The target is RNase P component 4 from Candidatus Marsarchaeota.

Target sequence: MNRLSKKCYEDEVQRLIKIAIQQYDQCITLSQNSIELAWKICLKYDLKVPKLLRLLLCEKCKNIRIPGKSVRVRLTSGFVVWKCFVCGYENLIKRYK

Starting binder: GESAKNILYSMVEHSDSPEMAKALKAIIEGDEKKAEKILKSKSLNELDNLIVQLEFFKGAVEGDKENEEGREALKIIEERIKKVKKHKEAKQ

Predicted structure:
């Protein structure tokens, strides 16, 4: 795959992430499908998965995670805790000192 | 203060690229000269992407209403979002 094709797919992944975040309130199904497609494109074309995409898709249940809507975010002394409302899976982000 | 900014820095490390993370951190820091330089270098589409990600992380800090640092972080990120939106409108 040449560099222009890889760049095109990377741009598409970014566009899908934007759609997923912006459209959640209007259409959860579009939001979910957009994130799932972004992930599939990364795997198919061997792209580095963006860190934001890893936050947006629950690794356990595959449900889209939007703060305050489908994921609960809690601030602790050492971590920012992202808890999926659907399955309870927690991601821990180490806090800056 | 500084601990509220550190919450935001921790979160924006998980933006969609290292370049985006660097831009978001500089915007959150609040140095007027640095922020203006970054915003002037961005296209309208890039400014939209900045706003989308700032709004996303604003939603993250809104969730823990009992946390005083979270409430301070919310005020900071809200102010930064307004500034980026104002810059984008002036550029149109």
């Amino acid at each position: 795959m040449n560099r222009l094709s890889k760049k095109c797919y990377e741009d598409e992944v970014q566009r899908l992430i934007k759609i997923a975040i912006q459209q959640y309130d209007q259409c959860i199904t579009l939001s979910q499908n957009s994130i799932e497609l972004a992930w599939k494109i990364c795997l198919k074309y061997d792209l580095k998965v963006p860190k934001l995409l890893r936050l947006l898709l629950c690794e356990k249940c595959k449900n889209i995670r939007i703060p305050g809507k489908s994921v609960r975010v809690r601030l602790t002394s050492g971590f920012v805790v992202w808890k999926c409302f659907v399955c309870g899976y927690e991601n821990l982000i180490k806090r800056y000192k | 203060g500084e601990s509220a900014k550190n919450i935001l820095y921790s979160m924006v490390e998980h933006s969609d690229s290292p370049e985006m993370a660097k831009a978001l951190k500089a915007i959150i820091e609040g140095d007027e000269k640095k922020a203006e330089k970054i915003l002037k270098s961005k296209s309208l589409n890039e400014l939209d992407n900045l706003i989308v990600q700032l709004e996303f992380f604003k939603g993250a800090v809104e969730g823990d209403k009992e946390n005083e640092e979270g409430r301070e972080a919310l005020k900071i990120i809200e102010e930064r979002i307004k500034k980026v939106k104002k810059h984008k409108e002036a550029k149109q």

All structures and binding outcomes here are computed predictions, not measurements.

The binder's Phe56, on helix 4, rests against the target's Ile21, Leu52, Leu56, Pro67 and Trp82. Is changing phenylalanine 56 to tyrosine predicted to strengthen or weaken binding? It is predicted to strengthen it. Tyr56 keeps those neighbors, adds the target's Ile66 and hydrogen bonds to the backbone of its Arg65. The ring probably still suits this greasy patch, while the hydroxyl finds a polar partner at the edge. This variant becomes the baseline.

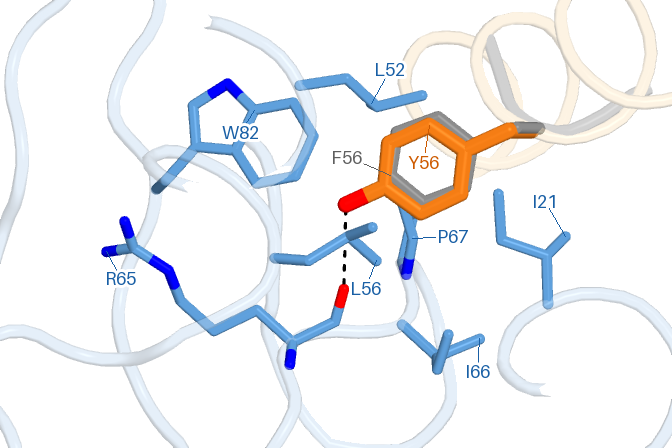
Phenylalanine 56 (gray) to tyrosine (orange), with target residues including Ile21, Arg65, Ile66 and Trp82 in blue. The close-ups each come from a single predicted structure, whose polar contacts are dashed; a bond that most other predictions lack is treated as absent in the text.

In the binder, Lys25 hydrogen bonds to target Tyr96, Gln53 touches target Leu52, and Ala60 sits against target Pro67, Val73 and Trp82. Should we expect lysine 25 to glutamine, glutamine 53 to isoleucine and alanine 60 to methionine to leave binding intact, or change it? The prediction is a large change for the worse. Gln25 loses steady contact, Ile53 only grazes Leu52, and Met60 gives up Val73. Methionine may be too bulky here, though any of the substitutions could be responsible.

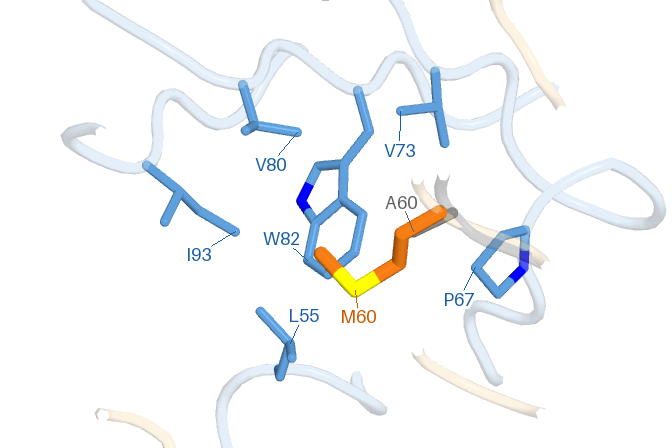
Alanine 60 to methionine, near the target's Pro67, Val73 and Trp82.

Along binder helix 4, Asp48 forms a salt bridge with target Lys18, Val52 meets target Lys18, Ile21 and Gln22, and Tyr56 fills the greasy patch. Would aspartate 48 to proline, valine 52 to alanine and tyrosine 56 to arginine strengthen the grip? No, the predicted grip is far weaker, and the binder cannot be placed reliably. Proline may distort the helix, alanine offers less surface, and arginine brings charge to nonpolar surroundings.

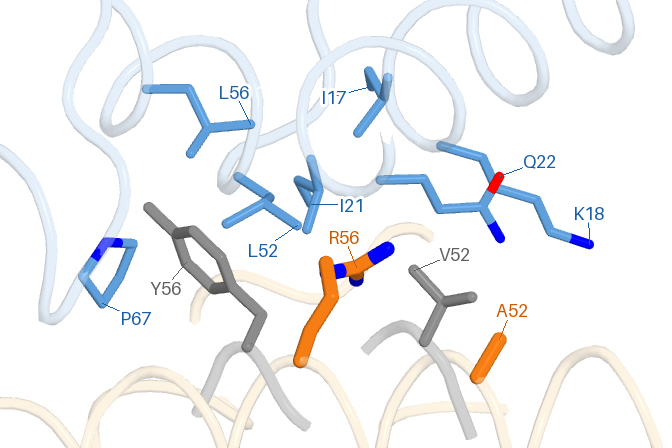
Tyrosine 56 to arginine and valine 52 to alanine, with the target's Lys18, Ile21 and Leu52.

Asp16, in the loop after the binder's first helix, lies against target Leu52. Would a variant with aspartate 16 to methionine bind less well than the baseline? Yes, less well, according to the prediction. Met16 still touches Leu52, but that residue loses its backbone hydrogen bond with binder His14 and its contact with binder Gln53. The loop seems to settle differently, at a cost that new packing elsewhere does not repay.

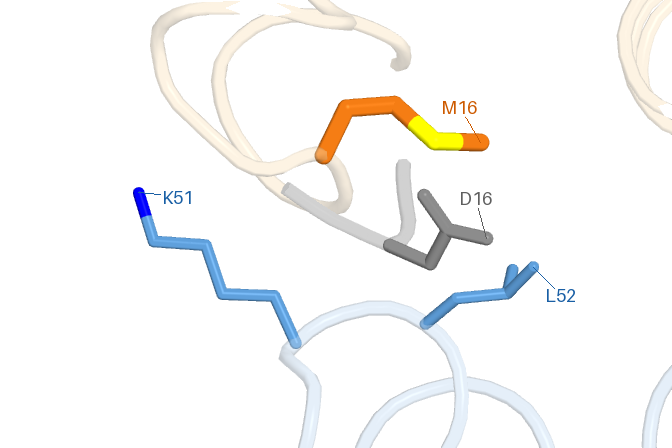
Aspartate 16 to methionine beside target Lys51 and Leu52, with the old binder overlaid on the new pose.

The binder's Asp64, a loop residue, touches target Arg74 and Leu75 and hydrogen bonds to the latter's backbone. Suppose aspartate 64 to asparagine came with aspartate 16 to serine, beside target Leu52, and alanine 60 to leucine, beside target Trp82. Would this be a poorer binder? Yes, a far poorer one is predicted. Asn64 bonds to the backbone of target Val73 instead, and Ser16 trades Leu52 for a hydrogen bond to target Lys51. Leu60 keeps alanine's partners, but binder Tyr56 loses target Ile66. Extra bulk may be nudging the helix, although its effect is not isolated.

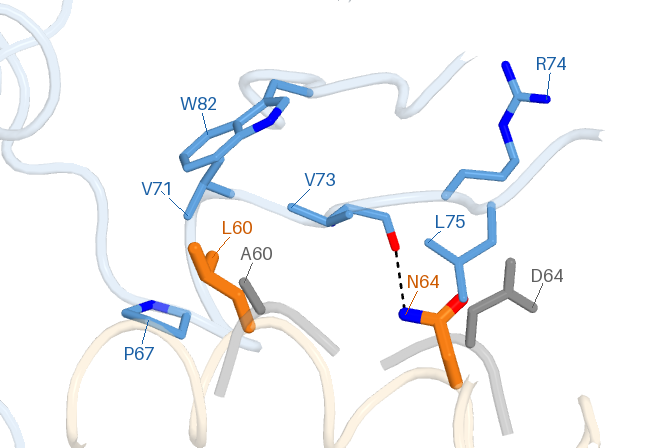
Alanine 60 to leucine and aspartate 64 to asparagine, with the target's Val73, Arg74, Leu75 and Trp82.

The binder's Tyr56 spans the patch from target Ile21 to Trp82 and bonds to the backbone of target Arg65. Is tyrosine 56 to leucine predicted to strengthen or weaken binding? It is predicted to weaken it greatly. The leucine retains the target's Ile21, Leu52, Leu56 and Pro67 but misses Ile66, Trp82 and the hydrogen bond. Being hydrophobic is apparently not enough, and the site seems to need an aromatic ring's reach.

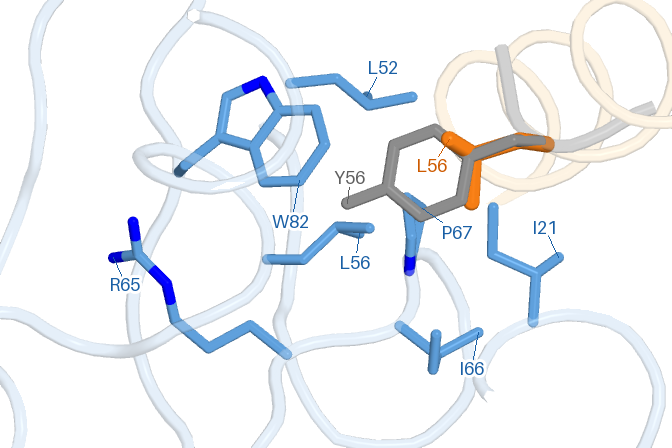
Tyrosine 56 to leucine, among the target's Ile21, Arg65, Ile66, Pro67 and Trp82.

On binder helix 5, Glu69 makes a salt bridge with target Arg95. Should we expect glutamate 69 to asparagine to leave binding intact, or change it? Expect a change for the worse. Shorter and uncharged, Asn69 hardly reaches Arg95. The other contacts hold, so the lost charge pairing is the likely cause.

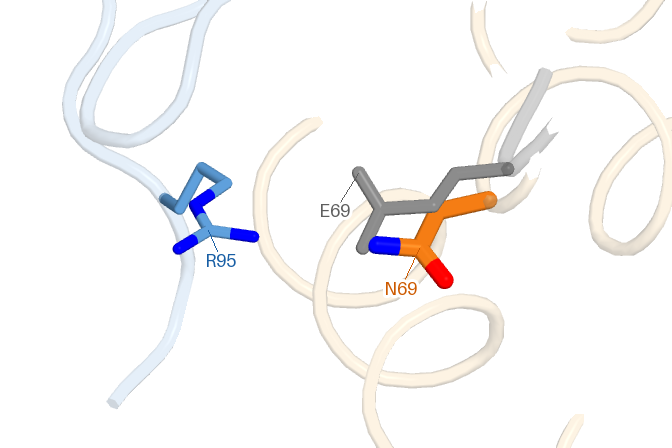
Glutamate 69 to asparagine, opposite the target's Arg95.

The binder's Gln53 touches target Leu52, its Tyr56 occupies the greasy patch, and its Asn67 hydrogen bonds to the backbone of target Leu75. Would glutamine 53 to aspartate, tyrosine 56 to glutamate and asparagine 67 to isoleucine tighten the hold? No, the modeled hold is much weaker, with no trustworthy arrangement of the two proteins. A carboxylate in place of the ring is a plausible culprit, and isoleucine's side chain cannot hydrogen bond.

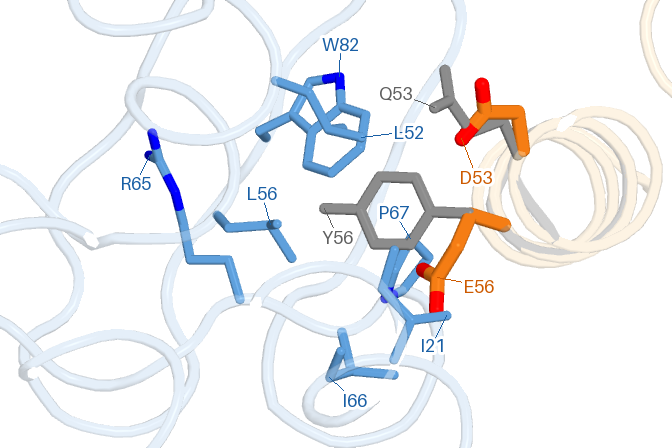
Tyrosine 56 to glutamate and glutamine 53 to aspartate, overlaid on the earlier pose near target Leu52, Pro67 and Trp82.

The binder's Ser15 shares a backbone hydrogen bond with target Leu52, its Asp16 touches the same residue, and its Phe57 leans on target Leu55. Would serine 15 to arginine, aspartate 16 to tyrosine and phenylalanine 57 to serine make it bind less well than the baseline? Yes, far less well in the prediction, which yields no dependable complex. Large side chains might crowd the loop, while serine at 57 removes hydrophobic surface.

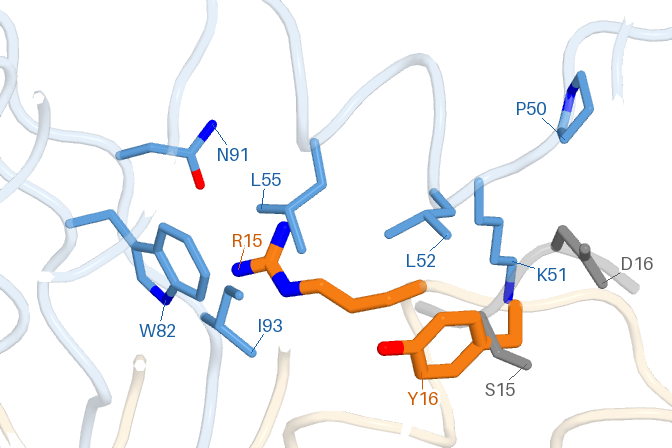
Aspartate 16 to tyrosine and serine 15 to arginine, overlaid on the earlier pose near target Lys51, Leu52 and Leu55.

The binder's Gly1 has no lasting target contact, whereas its Asp16 meets target Leu52 and its Asp48 pairs with target Lys18. Suppose glycine 1 to aspartate, aspartate 16 to methionine and aspartate 48 to glutamate were present. Would the binder be poorer? Yes, it is predicted to be. Asp1 stays free, and Glu48 keeps the salt bridge while adding a hydrogen bond to target Gln22. But Leu52 loses the same links to binder His14 and Gln53 as with Met16 alone, which points to the methionine.

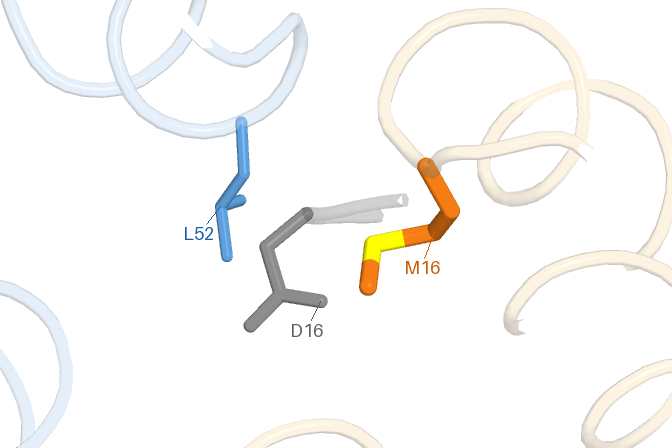
Aspartate 16 to methionine next to target Leu52, with the old binder superimposed on the new pose.

Glu13, on binder helix 1, hydrogen bonds to target Tyr96. Is glutamate 13 to methionine predicted to strengthen or weaken binding? It is predicted to weaken it. Met13 merely brushes target Lys51 and Tyr96, and binder Met11 slips off target Val80. The substitution seems to give up a polar contact for little packing in return.

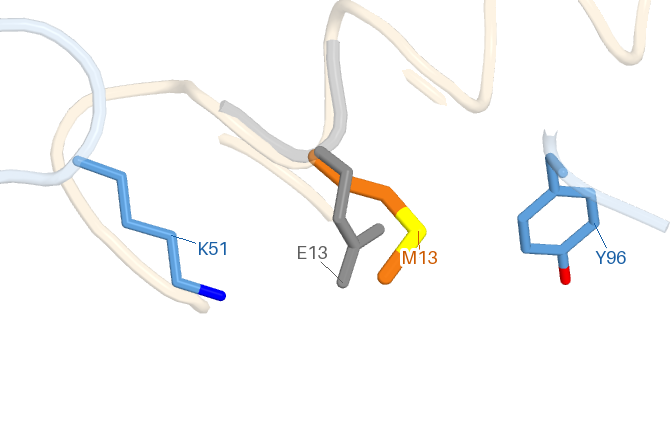
Glutamate 13 to methionine, with the target's Lys51 and Tyr96.

The binder's Ile7 lies against target Leu75 and Arg95, its Tyr9 against target Tyr96, and its Asn67 against Leu75 too. Should we expect isoleucine 7 to aspartate, tyrosine 9 to valine and asparagine 67 to valine to leave binding intact? No, predicted binding changes sharply for the worse, and no convincing placement emerges. A charge beside Leu75, a missing ring and a lost hydrogen bonding group could each contribute.

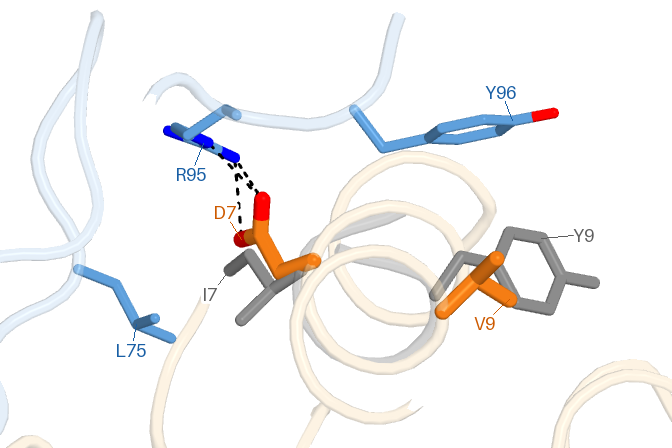
Isoleucine 7 to aspartate and tyrosine 9 to valine, with the target's Leu75, Arg95 and Tyr96.

The binder's Asn6 touches target Tyr96 and hydrogen bonds to the backbone of target Lys97. Would asparagine 6 to lysine strengthen the grip? No, predicted binding stays roughly where it was. Lys6 drops the hydrogen bond but lies against both residues, perhaps an even trade. The baseline keeps Asn6.

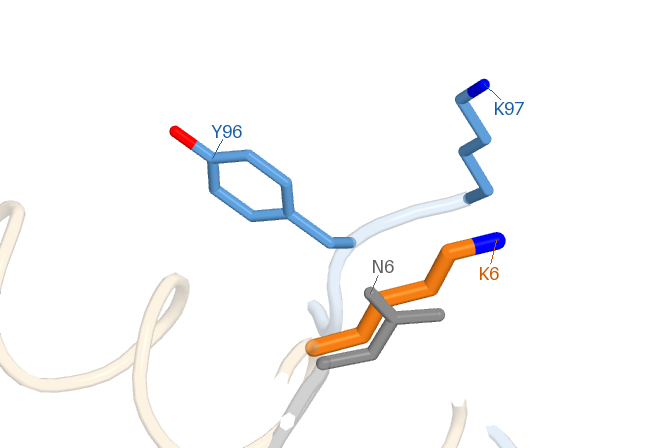
Asparagine 6 to lysine, beside the target's Tyr96 and Lys97.

The binder's Asn6, Asp48 and Asn67 make polar contacts with the target's Lys97, Lys18 and Leu75, respectively. Would a variant with asparagine 6 to glutamine, aspartate 48 to isoleucine and asparagine 67 to glutamine bind less well than the baseline? Yes, computed binding is much worse. Ile48 cannot form the salt bridge, Gln67 disengages, and Gln6 shifts onto target Leu75 and Arg95, both of which binder Ile7 loses. This suggests that helix 1 slides out of place, though no single substitution can be blamed.

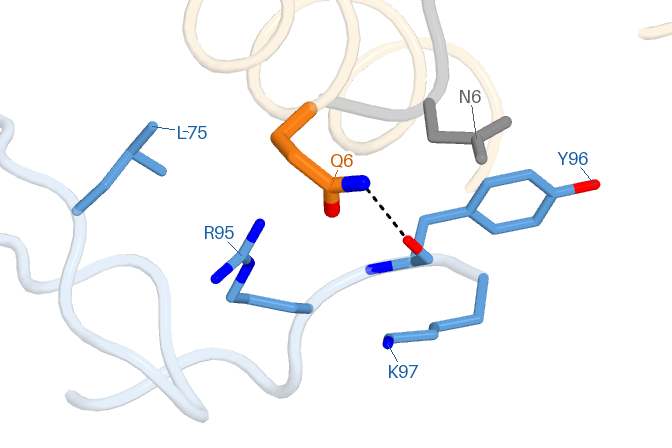
Asparagine 6 to glutamine, with the target's Leu75, Arg95, Tyr96 and Lys97.

The binder's Ile7 touches target Leu75 and Arg95, its Ser15 bonds backbone to backbone with target Leu52, and its Lys25 bonds to target Tyr96. Suppose isoleucine 7 to valine, serine 15 to glycine and lysine 25 to histidine were present. Would this become a poorer binder? No, it is predicted to be a better one. Val7 keeps only Leu75, Gly15 and His25 make just glancing contact, and binder His14 gains target Leu55. These mostly thinner contacts do not explain the gain, though glycine may let the loop relax. All three substitutions join Tyr56 in the baseline.

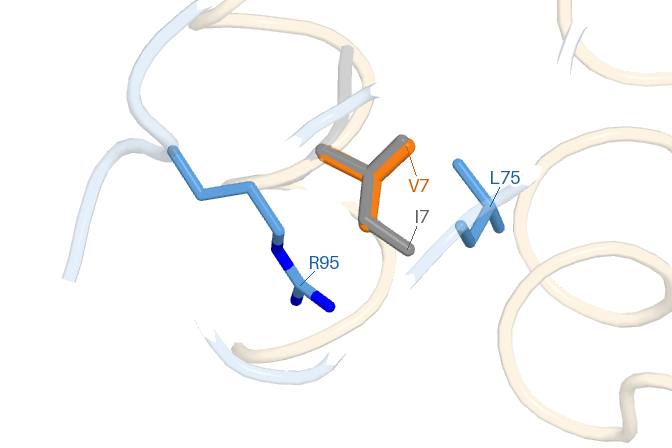
Isoleucine 7 to valine, with the target's Leu75 and Arg95.

The binder's Val52 nestles against Lys18, Ile21 and Gln22 on a target helix. Is valine 52 to glutamine predicted to strengthen or weaken binding? It is predicted to weaken it severely. Gln52 retains only Lys18, binder Tyr56 loses target Ile66, and binder Asp16 leaves target Gln14 and Leu52. A compact nonpolar side chain probably seats the helices together in a way that a long polar one cannot.

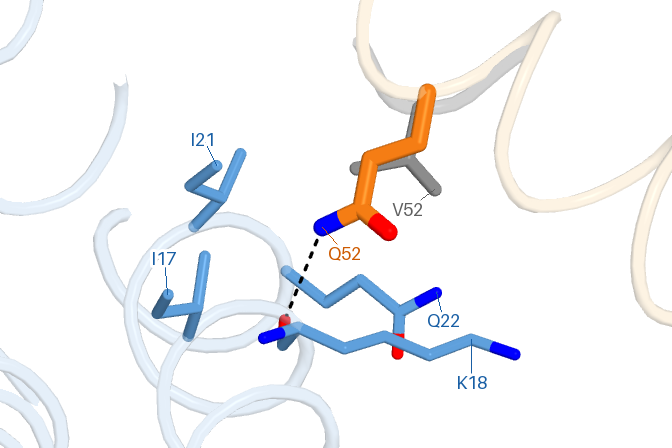
Valine 52 to glutamine, facing the target's Ile17, Lys18, Ile21 and Gln22.

In the baseline, Asp16 touches target Gln14 and Leu52, while the binder's Glu62 and Lys91 have no regular partner on the target. Should we expect aspartate 16 to methionine, glutamate 62 to alanine and lysine 91 to leucine to leave binding intact, or change it? Expect it to become far worse. Met16 keeps only Leu52, and binder His14 again loses its backbone bond there, along with target Lys51 and Leu55. Ala62 and Leu91 stay out of contact, so methionine is the likeliest cause, though they may act indirectly.

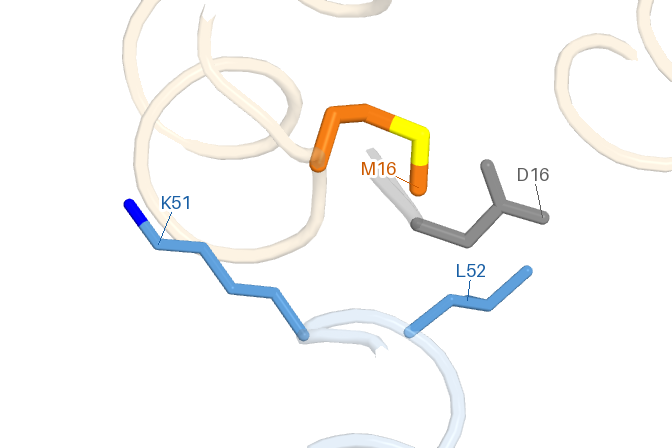
Aspartate 16 to methionine near target Lys51 and Leu52, with the old binder laid over the new pose.

The best design overall carries isoleucine 7 to valine, serine 15 to glycine, lysine 25 to histidine and phenylalanine 56 to tyrosine. It is predicted to bind far better than the starting binder, with a confidently modeled interface.

Final binder: GESAKNVLYSMVEHGDSPEMAKALHAIIEGDEKKAEKILKSKSLNELDNLIVQLEYFKGAVEGDKENEEGREALKIIEERIKKVKKHKEAKQ

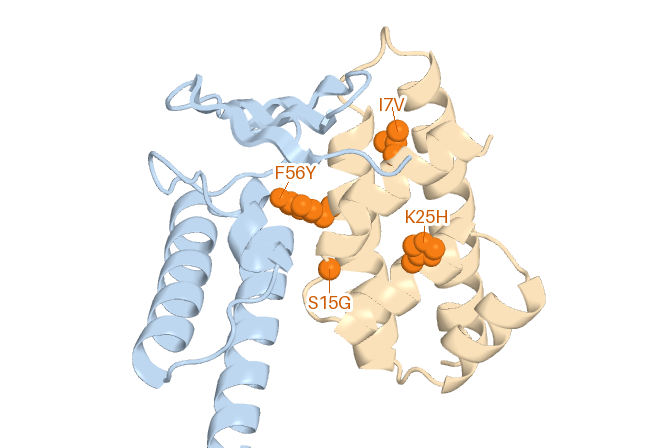
The final complex, with the target in pale blue, the binder in pale orange and the changed side chains as orange spheres.

The predictions favor a binder whose helix 4 fits closely into the target's hydrophobic patch. That means tyrosine at 56, reaching target Trp82 and the Arg65 backbone, flanked by a compact valine at 52 and probably a small residue at 60. Around this core, they favor glutamate at binder position 69 for target Arg95, and glutamate at 13 and aspartate at 16 over methionine, the aspartate apparently preserving binder His14's backbone bond to target Leu52.

Evidence from combined substitutions is less certain, but it supports an acidic residue at binder position 48 for target Lys18, a branched nonpolar residue at 7 and asparagine at 67 for target Leu75, and a small residue at 15. The predictions argue against losing the ring or adding charge at 56, placing a long polar side chain at 52, and swapping polar contacts at the rim for hydrophobic bulk.